The target is a bacterial Rieske domain-containing protein.

Target sequence: MSTGNMVDVARAGDLAPNRALKIEVESQDIALVRCDEGFFAIGNRCSHADVDLSEGEVEGCAIECWLHGSQFDLRTGEPLSLPALQPVPIYRVDVVGDGDDARVWIDPTPQLHSSSE

Starting binder sequence: SFSEEQLEFYKNKAENGLEKQVEIDLKIAGPDILTEEQKKIYKKQLKKFLKRQIKRYEKYLKEEENQ

Predicted complex (target, then binder):
């Protein structure tokens, strides 16, 4: 159970809207992504191929892998397009403070995917 | 430059043709991962994706030339 293992990883103002940043936390590569809905964190490895999702294009609340164009929902990690068939892990993100100086915290314990969600 | 490398990368995929490129892409993920209907959907997606990426890097190169 994840209870408070949050790690301060970034200043909010350092990540522009519709951009992603590669973060390494506890030996996990995580893509921190900013879209119009806020900050999201997903596993940085595309589920179809061994490439960084943080290098992909952010559009709406999704990120598109640069290699084969698989899109992943930032809220759920689910693939939204082919050829990816498997989700990527998602991570809890808290933004603490105001404006550009707010701090972005990530819980590096991946959230579980379940049939009820 | 990075833009030239990316443009060449996507153009080479487009030059393979969609049928061949789909088969190449799916070999990495293993045989029979996608159904025949999913392959048809992916082929359409791939066409749009390659065109978008080529236009994107052509635009970046043009901008680099105008600096």
């Amino acid at each position: 159970m994840s209870t408070g293992n949050m790690v301060d990883v970034a200043r909010a103002g350092d990540l522009a809207p519709n951009r992603a940043l590669k973060i390494e936390v506890e030996s996990q590569d995580i893509a921190l992504v900013r879209c119009d809905e806020g900050f999201f964190a997903i596993g940085n490895r595309c589920s179809h191929a061994d490439v960084d999702l943080s290098e992909g294009e952010v559009e709406g609340c999704a990120i598109e892998c640069w290699l084969h164009g698989s899109q992943f929902d930032l809220r759920t990690g689910e693939p939204l397009s082919l050829p990816a068939l498997q989700p990527v892990p998602i991570y809890r993100v808290d933004v603490v403070g105001d404006g550009d100086d707010a701090r972005v915290w990530i819980d590096p314990t991946p959230q579980l995917h379940s049939s009820s969600e | 430059s990075f833009s030239e490398e990316q443009l060449e990368f996507y153009k080479n995929k487009a030059e393979n043709g969609l049928e061949k490129q789909v088969e190449i892409d799916l070999k990495i993920a293993g045989p029979d991962i996608l159904t025949e209907e999913q392959k048809k959907i992916y082929k359409k997606q791939l066409k749009k994706f390659l065109k978008r990426q080529i236009k994107r890097y052509e635009k970046y190169l043009k901008e680099e030339e105008n600096q």

Every structure and binding outcome here comes from computation rather than measurement.

Is I33L+Y42D+Q53E tolerated in the starting binder without loss of predicted affinity?

Prediction: No, much of it is lost. In the parent sequence, meaning the best design so far, binder Y42 in the second helix rests against target L82 and P83, while I33 and Q53 only graze target L85 and E64. The variant has no reliable bound structure. Putting a charged aspartate against nonpolar residues is a plausible cause, though the three mutations cannot be separated.

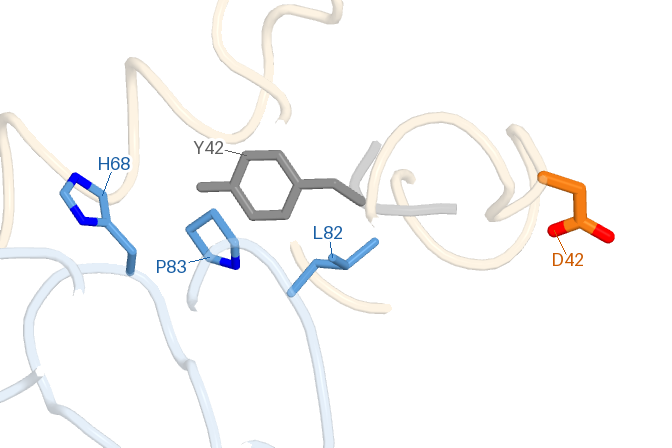
Y42D near target H68, L82 and P83, with the variant laid onto the earlier pose; the old side chain is gray, the new one orange and the target's residues blue. These views use one predicted model apiece and draw its polar contacts as dashes; a bond that most other predictions lack is treated as absent in the text.

Is I33V+Q38D+R56Y likely to make the binder stickier toward the target?

Prediction: No, likely far less sticky. Binder Q38 originally lies against target L82, R56 forms a salt bridge with target E57, and I33 brushes target L85. The new binder cannot be placed with confidence. It may suffer both from an acid beside a leucine and from losing a positive charge opposite a glutamate.

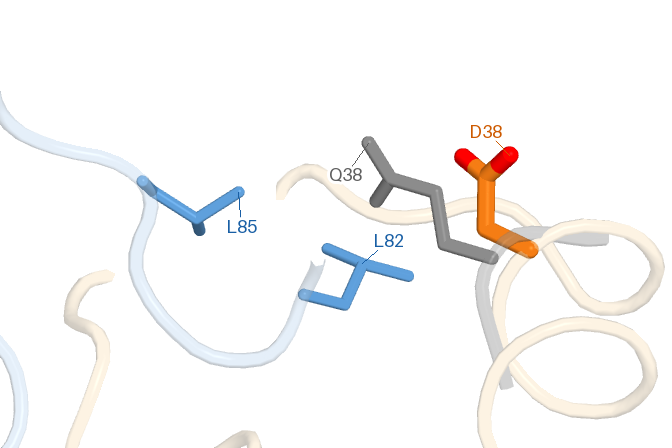
Q38D beside target L82 and L85.

How does Q6R+D25A+I28E compare with the parent sequence?

Prediction: It probably outperforms the parent. All three positions are in the binder's first helix. Q6 had no stable contact, whereas R6 pairs with target E55 and leans on target W66. A25 gives up the aspartate's hydrogen bond to target H68 but stays against that ring and bonds through its backbone to target H48. E28 now supplies a hydrogen bond to H68, where I28 made no lasting contact. Elsewhere, binder Y42 gains a bond to the H68 backbone. This variant becomes the parent sequence.

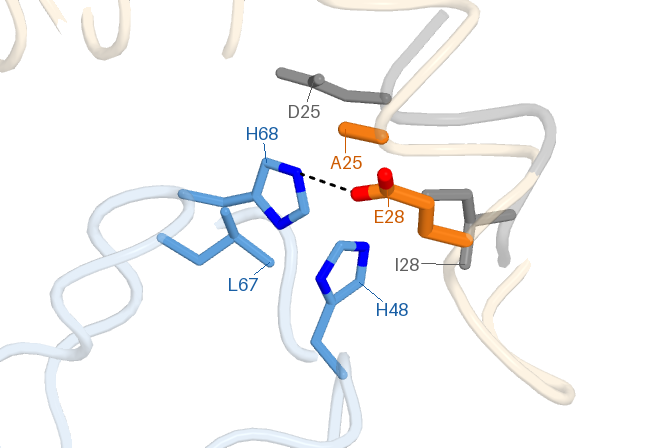
D25A and I28E with target H48, L67 and H68.

What is the effect of R56Y on predicted binding?

Prediction: Negative. From the second helix, binder R56 lies along target E57 and forms salt bridges with E59 and E64. Y56 keeps no consistent contact. An acidic cluster suits a long, flexible cation, and a neutral ring presumably cannot stand in for it.

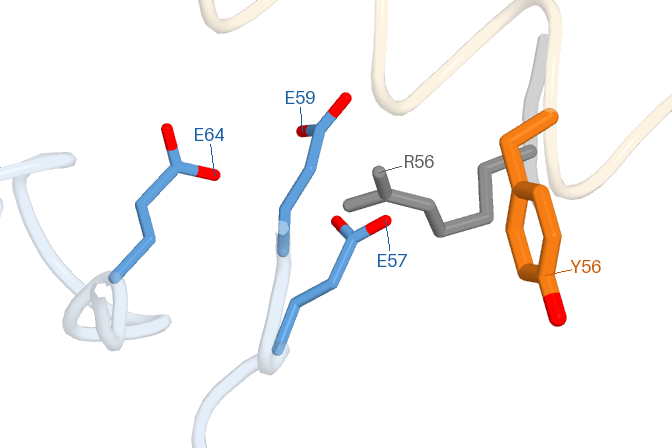
R56Y opposite target E57, E59 and E64.

Is F49I an upgrade over the parent sequence?

Prediction: No, it is a severe downgrade. Binder F49, in the second helix, nestles against target E64, W66, L67, H68 and G69. With isoleucine there, no dependable complex emerges. Both residues are hydrophobic, so the site appears to need the reach and flat shape of the ring.

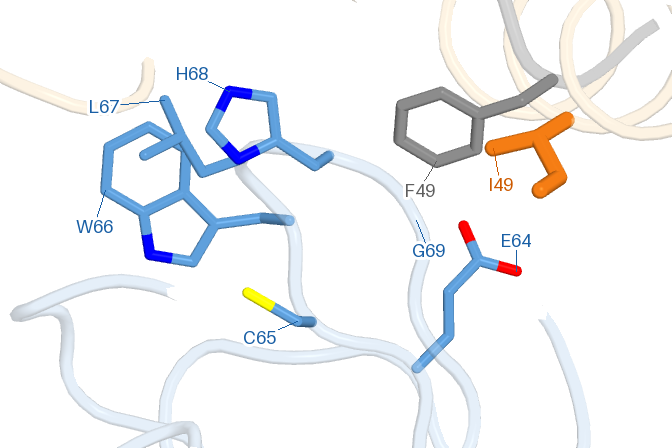
F49I against the target stretch from E64 to G69.

Does predicted affinity survive K13L+D32L+Y60W?

Prediction: No, it falls sharply. In the binder's loop, D32 touches target L85 and hydrogen-bonds to its backbone; L32 keeps the touch but cannot make the bond. L13, like K13, only skims target H68, and W60 loses the tyrosine's faint contact with target E57. Binder F9 also leaves target W66, and A25 and E28 leave H68, although Q21 reaches it. The lost polar contacts may matter, but no single mutation can be blamed.

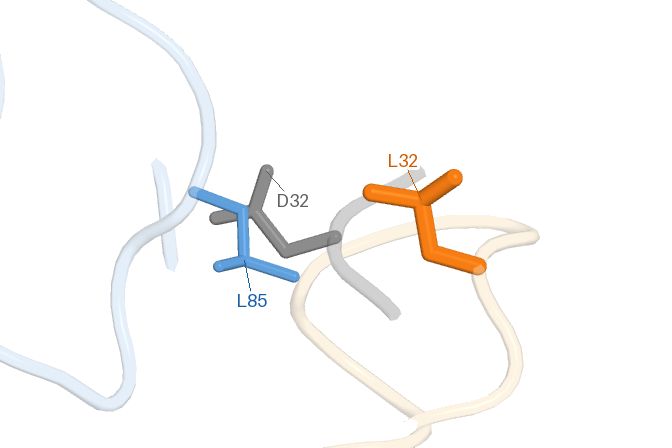
D32L beside target L85, with the old binder laid onto the new pose.

Is R6Q likely to make the binder stickier?

Prediction: No, likely much less sticky. Restored to position 6, glutamine still lies on target W66, but a hydrogen bond to the backbone of target E55 replaces the salt bridge. Binder A25 also loses its hold on target H48 and H68. This reversal isolates one of the three mutations adopted earlier and suggests that arginine's charge is important here.

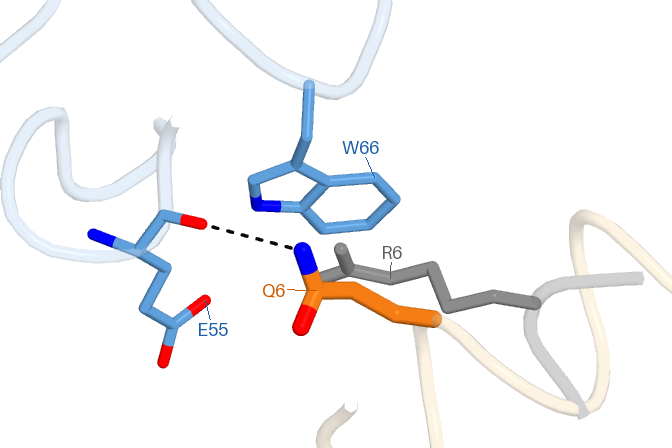
R6Q with target E55 and W66.

How does I41W fare against the parent sequence?

Prediction: It probably underperforms the parent. Binder I41, in the second helix, fits against target L82, which the larger tryptophan hardly reaches. Binder E28 also switches from target H68 to H48, and D32 comes away from target L85. The bulky ring seems a poorer fit than the compact branched side chain.

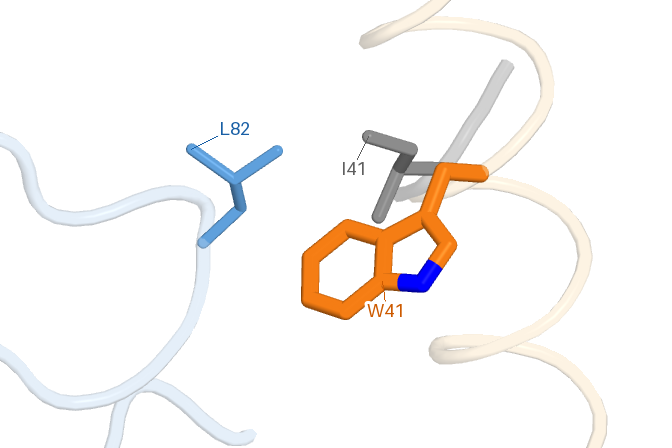
I41W next to target L82.

What does L34Y do to predicted binding?

Prediction: Positive. From the binder's loop, L34 touches target P83 and L85. Y34 keeps both, adds L82 and hydrogen-bonds to the P83 backbone, while neighboring binder I33 settles onto L85. Tyrosine plausibly suits this target loop because its ring covers nonpolar side chains and its hydroxyl can reach exposed backbone. L34Y is carried into the parent sequence.

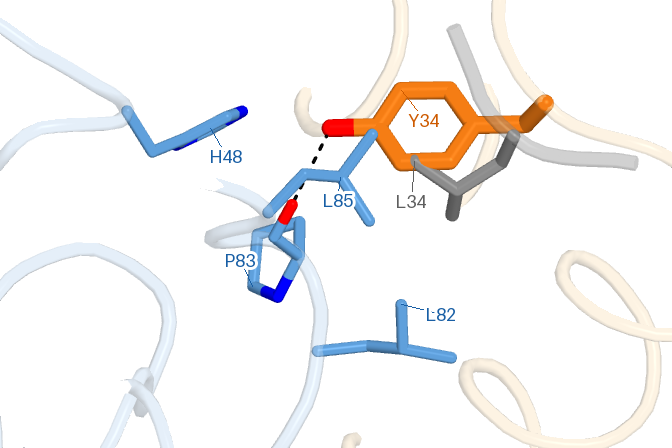
L34Y among target H48, L82, P83 and L85.

Is I33V+Y34F+R56Y an upgrade for binding?

Prediction: No, it is a large downgrade. Binder F34 stays on target L82 and L85 but loses P83, including the hydrogen bond. The shorter V33 scarcely reaches L85, and Y56 abandons the salt bridges to target E57, E59 and E64. R56Y was already unfavorable alone, so the loop mutations may add to the damage, though their share is unknown.

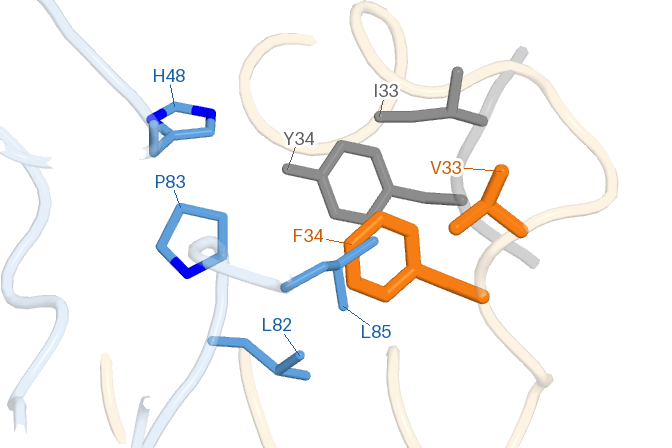
Y34F and I33V with target H48, L82, P83 and L85.

Is N12K tolerated without loss of predicted affinity?

Prediction: Yes, with affinity essentially unchanged. Neither asparagine nor lysine at this position in the binder's first helix makes lasting contact with the target, so the added charge apparently finds no partner. The parent sequence keeps N12.

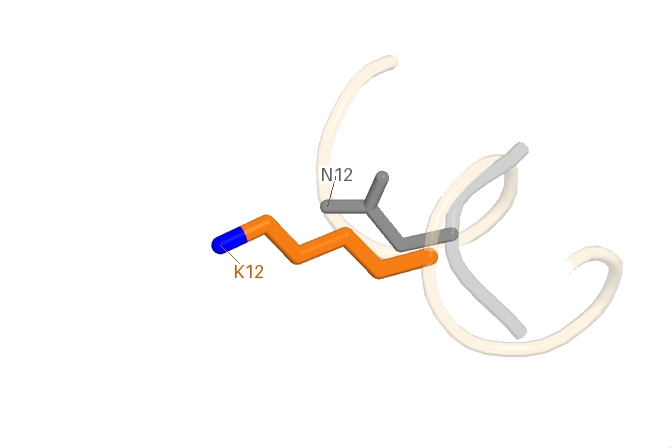
N12K, with no target residue close enough to be drawn.

Is R6N+Y34W+F49L likely to give a stickier binder?

Prediction: No, likely a far less sticky one. No trustworthy bound arrangement is found. In the parent, binder R6 pairs with target E55, Y34 bonds to the backbone of target P83, and F49 fills the site around target W66 to G69. The variant removes the charge, the hydroxyl and the ring, respectively. Earlier single mutations make positions 6 and 49 reasonable suspects, leaving the effect of W34 unresolved.

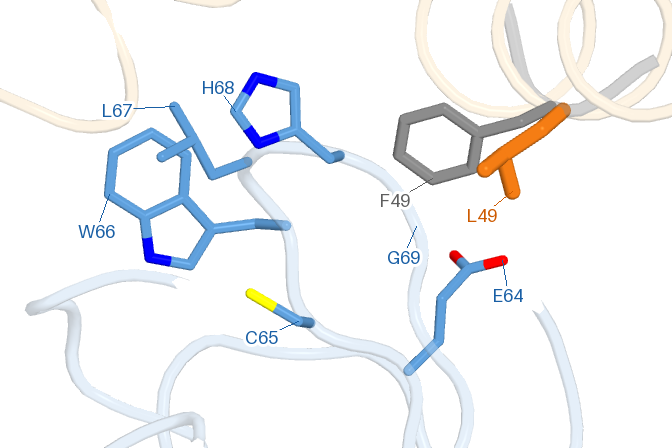
F49L facing target residues E64 through G69.

How does Y34I measure up to the parent sequence?

Prediction: It probably falls short. Binder Y34 spans target L82, P83 and L85, but I34 holds none of them steadily, and binder I33 slips off L85 too. New contacts, including binder L26 with L82, do not appear to compensate. Tyrosine now beats both leucine and isoleucine, suggesting that hydrophobicity alone is not enough.

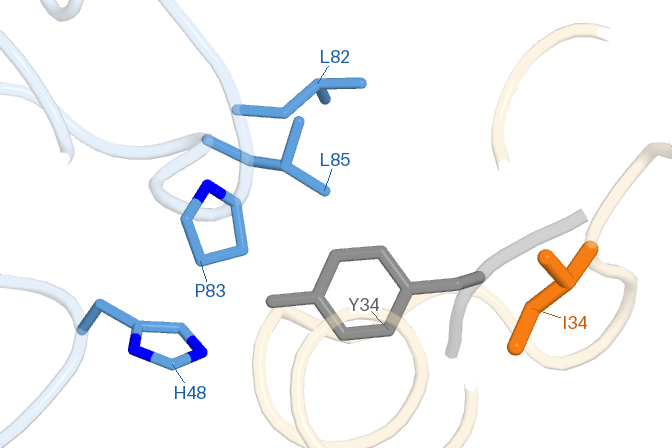
Y34I near target H48, L82, P83 and L85.

What is the predicted effect of R6Y+Y42G+R52K on binding?

Prediction: Strongly negative. The variant yields no credible complex. Tyrosine cannot reproduce the salt bridge from binder R6 to target E55. Glycine removes the side chain with which Y42 covers target L82 and P83 and bonds to the H68 backbone, and may also loosen the helix. K52 retains the charge that R52 offers target E64, but its own effect is hidden by the other mutations.

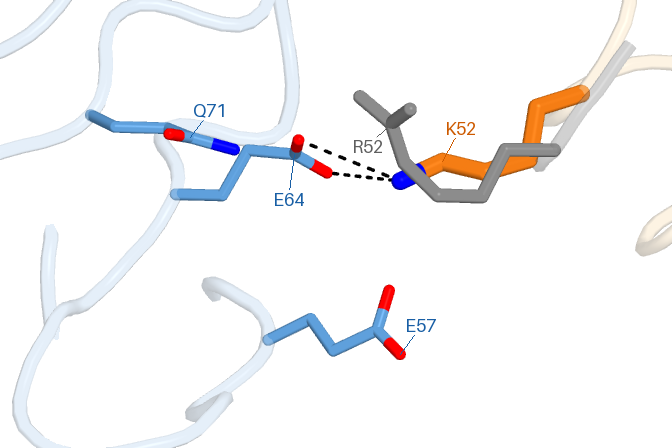
R52K with target E57, E64 and Q71.

Is Q21E an upgrade over the parent sequence?

Prediction: Yes, it is an upgrade. Neither Q21 nor E21, in the binder's first helix, contacts the target consistently, and the only other change is that binder Q45 loses its packing against target L82. The contacts do not explain the gain. Q21E joins the parent sequence.

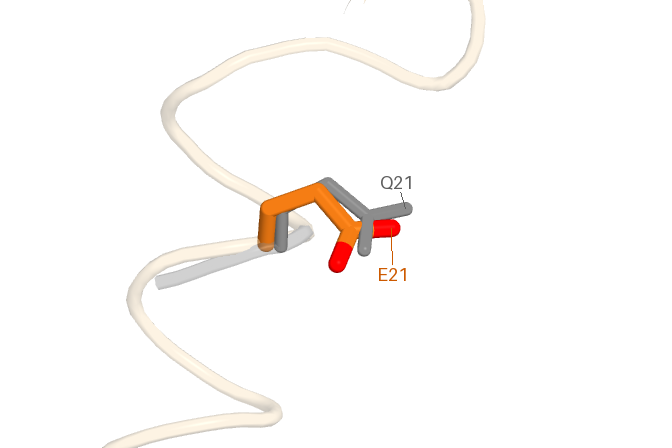
Q21E, with no target residue within drawing range.

Can the binder take L18Y+A25F+Y34F without losing predicted affinity?

Prediction: No, the loss is large. Binder position 18 stays clear of the target with either residue. F25 lies against target H48 and P83, giving up alanine's backbone bond to H48 and its contact with H68. F34 again loses target P83, and binder Y42 loses its bond to the H68 backbone. Crowding at 25 and the missing hydroxyl at 34 could both contribute.

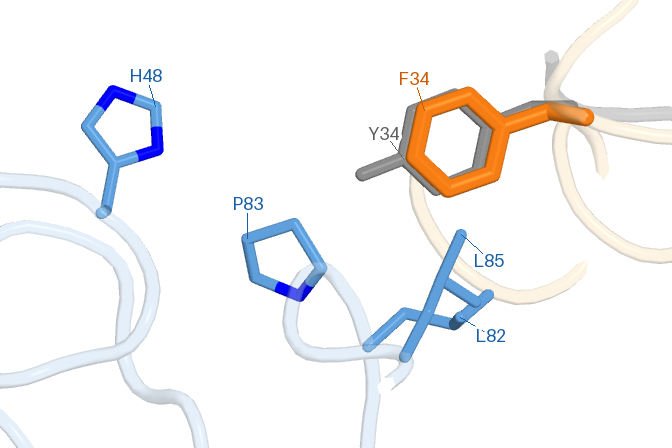
Y34F beside target H48, L82, P83 and L85.

Is I33L likely to make the binder stickier?

Prediction: No, likely about the same. In this parent, binder I33 only grazes target L85. L33 sits more fully against it, and binder E28 picks up target A49, yet the extra contact brings no clear benefit. This loop position seems to accept either isomer, and I33 stays.

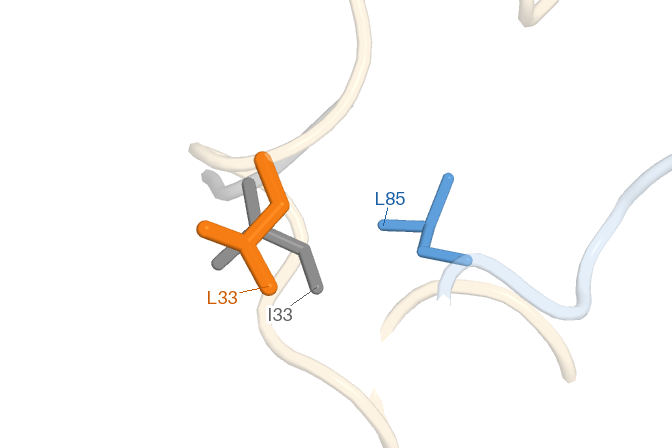
I33L next to target L85.

How does F9Y+E28Q+F49Y compare with the parent sequence?

Prediction: It probably underperforms by a wide margin. Binder Y9 keeps phenylalanine's contacts with target W66 and L67 and adds a bond to the L67 backbone. Q28 rests on target H48 and bonds to H68, both of which E28 now only brushes. Y49 bonds to the backbone of target C65 and W66 but no longer nestles against the W66 and L67 residues as F49 does. Those new hydrogen bonds may not repay the lost nonpolar fit, although F49Y is not tested alone.

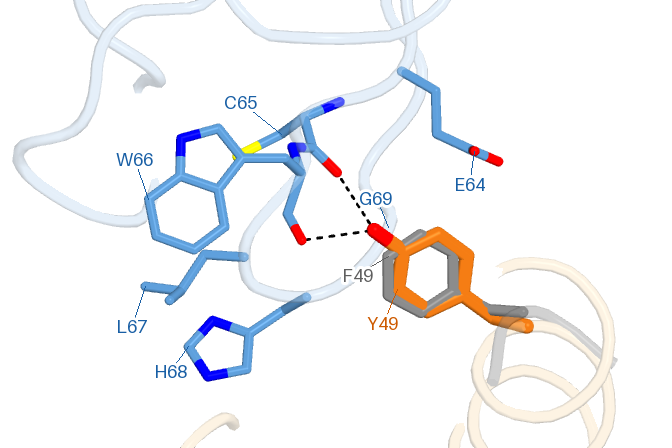
F49Y alongside target residues E64 to G69.

What is the effect of N12F+E28L+Y42F on predicted binding?

Prediction: Positive. Binder F12, like N12, remains out of steady contact. L28 settles against target H48, replacing the glutamate's glancing contacts. F42 loses tyrosine's bond to the target H68 backbone but packs against H68 while keeping L82 and P83. Binder E21 now touches and hydrogen-bonds to H68, and Q45 returns to L82. Better nonpolar packing around the histidines may explain the gain, though the credit cannot be divided. This variant becomes the parent sequence.

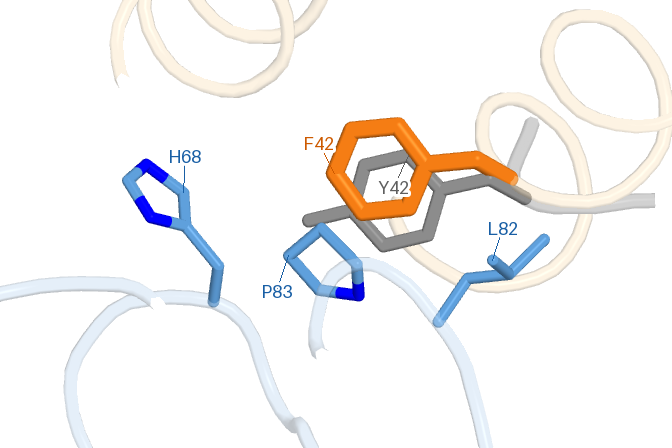
Y42F with target H68, L82 and P83.

The best design overall carries Q6R+N12F+Q21E+D25A+I28L+L34Y+Y42F relative to the start. It has a confidently modelled interface and is predicted to bind far better than the starting binder.

Final binder sequence: SFSEERLEFYKFKAENGLEKEVEIALKLAGPDIYTEEQKKIFKKQLKKFLKRQIKRYEKYLKEEENQ

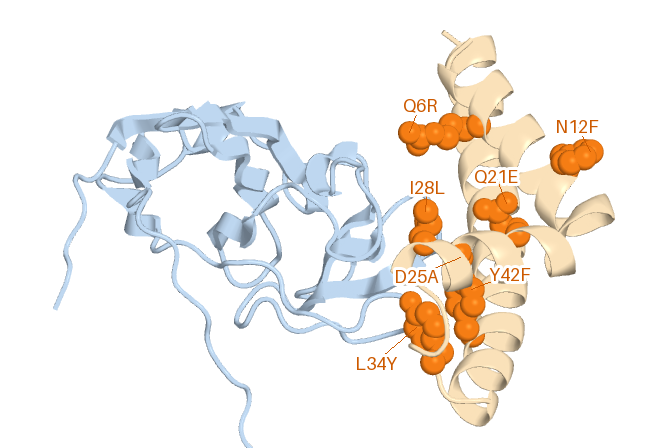
The whole final complex, with the target pale blue, the binder pale orange and side chains that differ from the start shown as orange spheres.

The predictions favor a binder that covers the target's loops with well-fitted rings and meets its glutamates with arginines. Single mutations give the firmest support to F49 against target W66 to G69, R6 opposite target E55, R56 at the target's E57, E59 and E64 cluster, and Y34 and I41 on the target's L82 to L85 loop. Binder F9 and Y10 at target W66, and R52 at target E64, also contribute contacts, but are never tested individually.

Around target H48 and H68, the favored combination is a small A25, nonpolar L28 and F42, and an E21 that can accept a hydrogen bond. The evidence for 25, 28 and 42 comes only from grouped mutations. Binder positions 12 and 33 appear more forgiving.

The predictions argue against removing the charge at 6 or 56, swapping the ring at 34 or 49 for an aliphatic side chain, and putting tryptophan at 41. More tentatively, they discourage acids facing target L82, glycine at 42, bulk at 25, and trading the nonpolar fit at 49 for extra hydrogen bonds.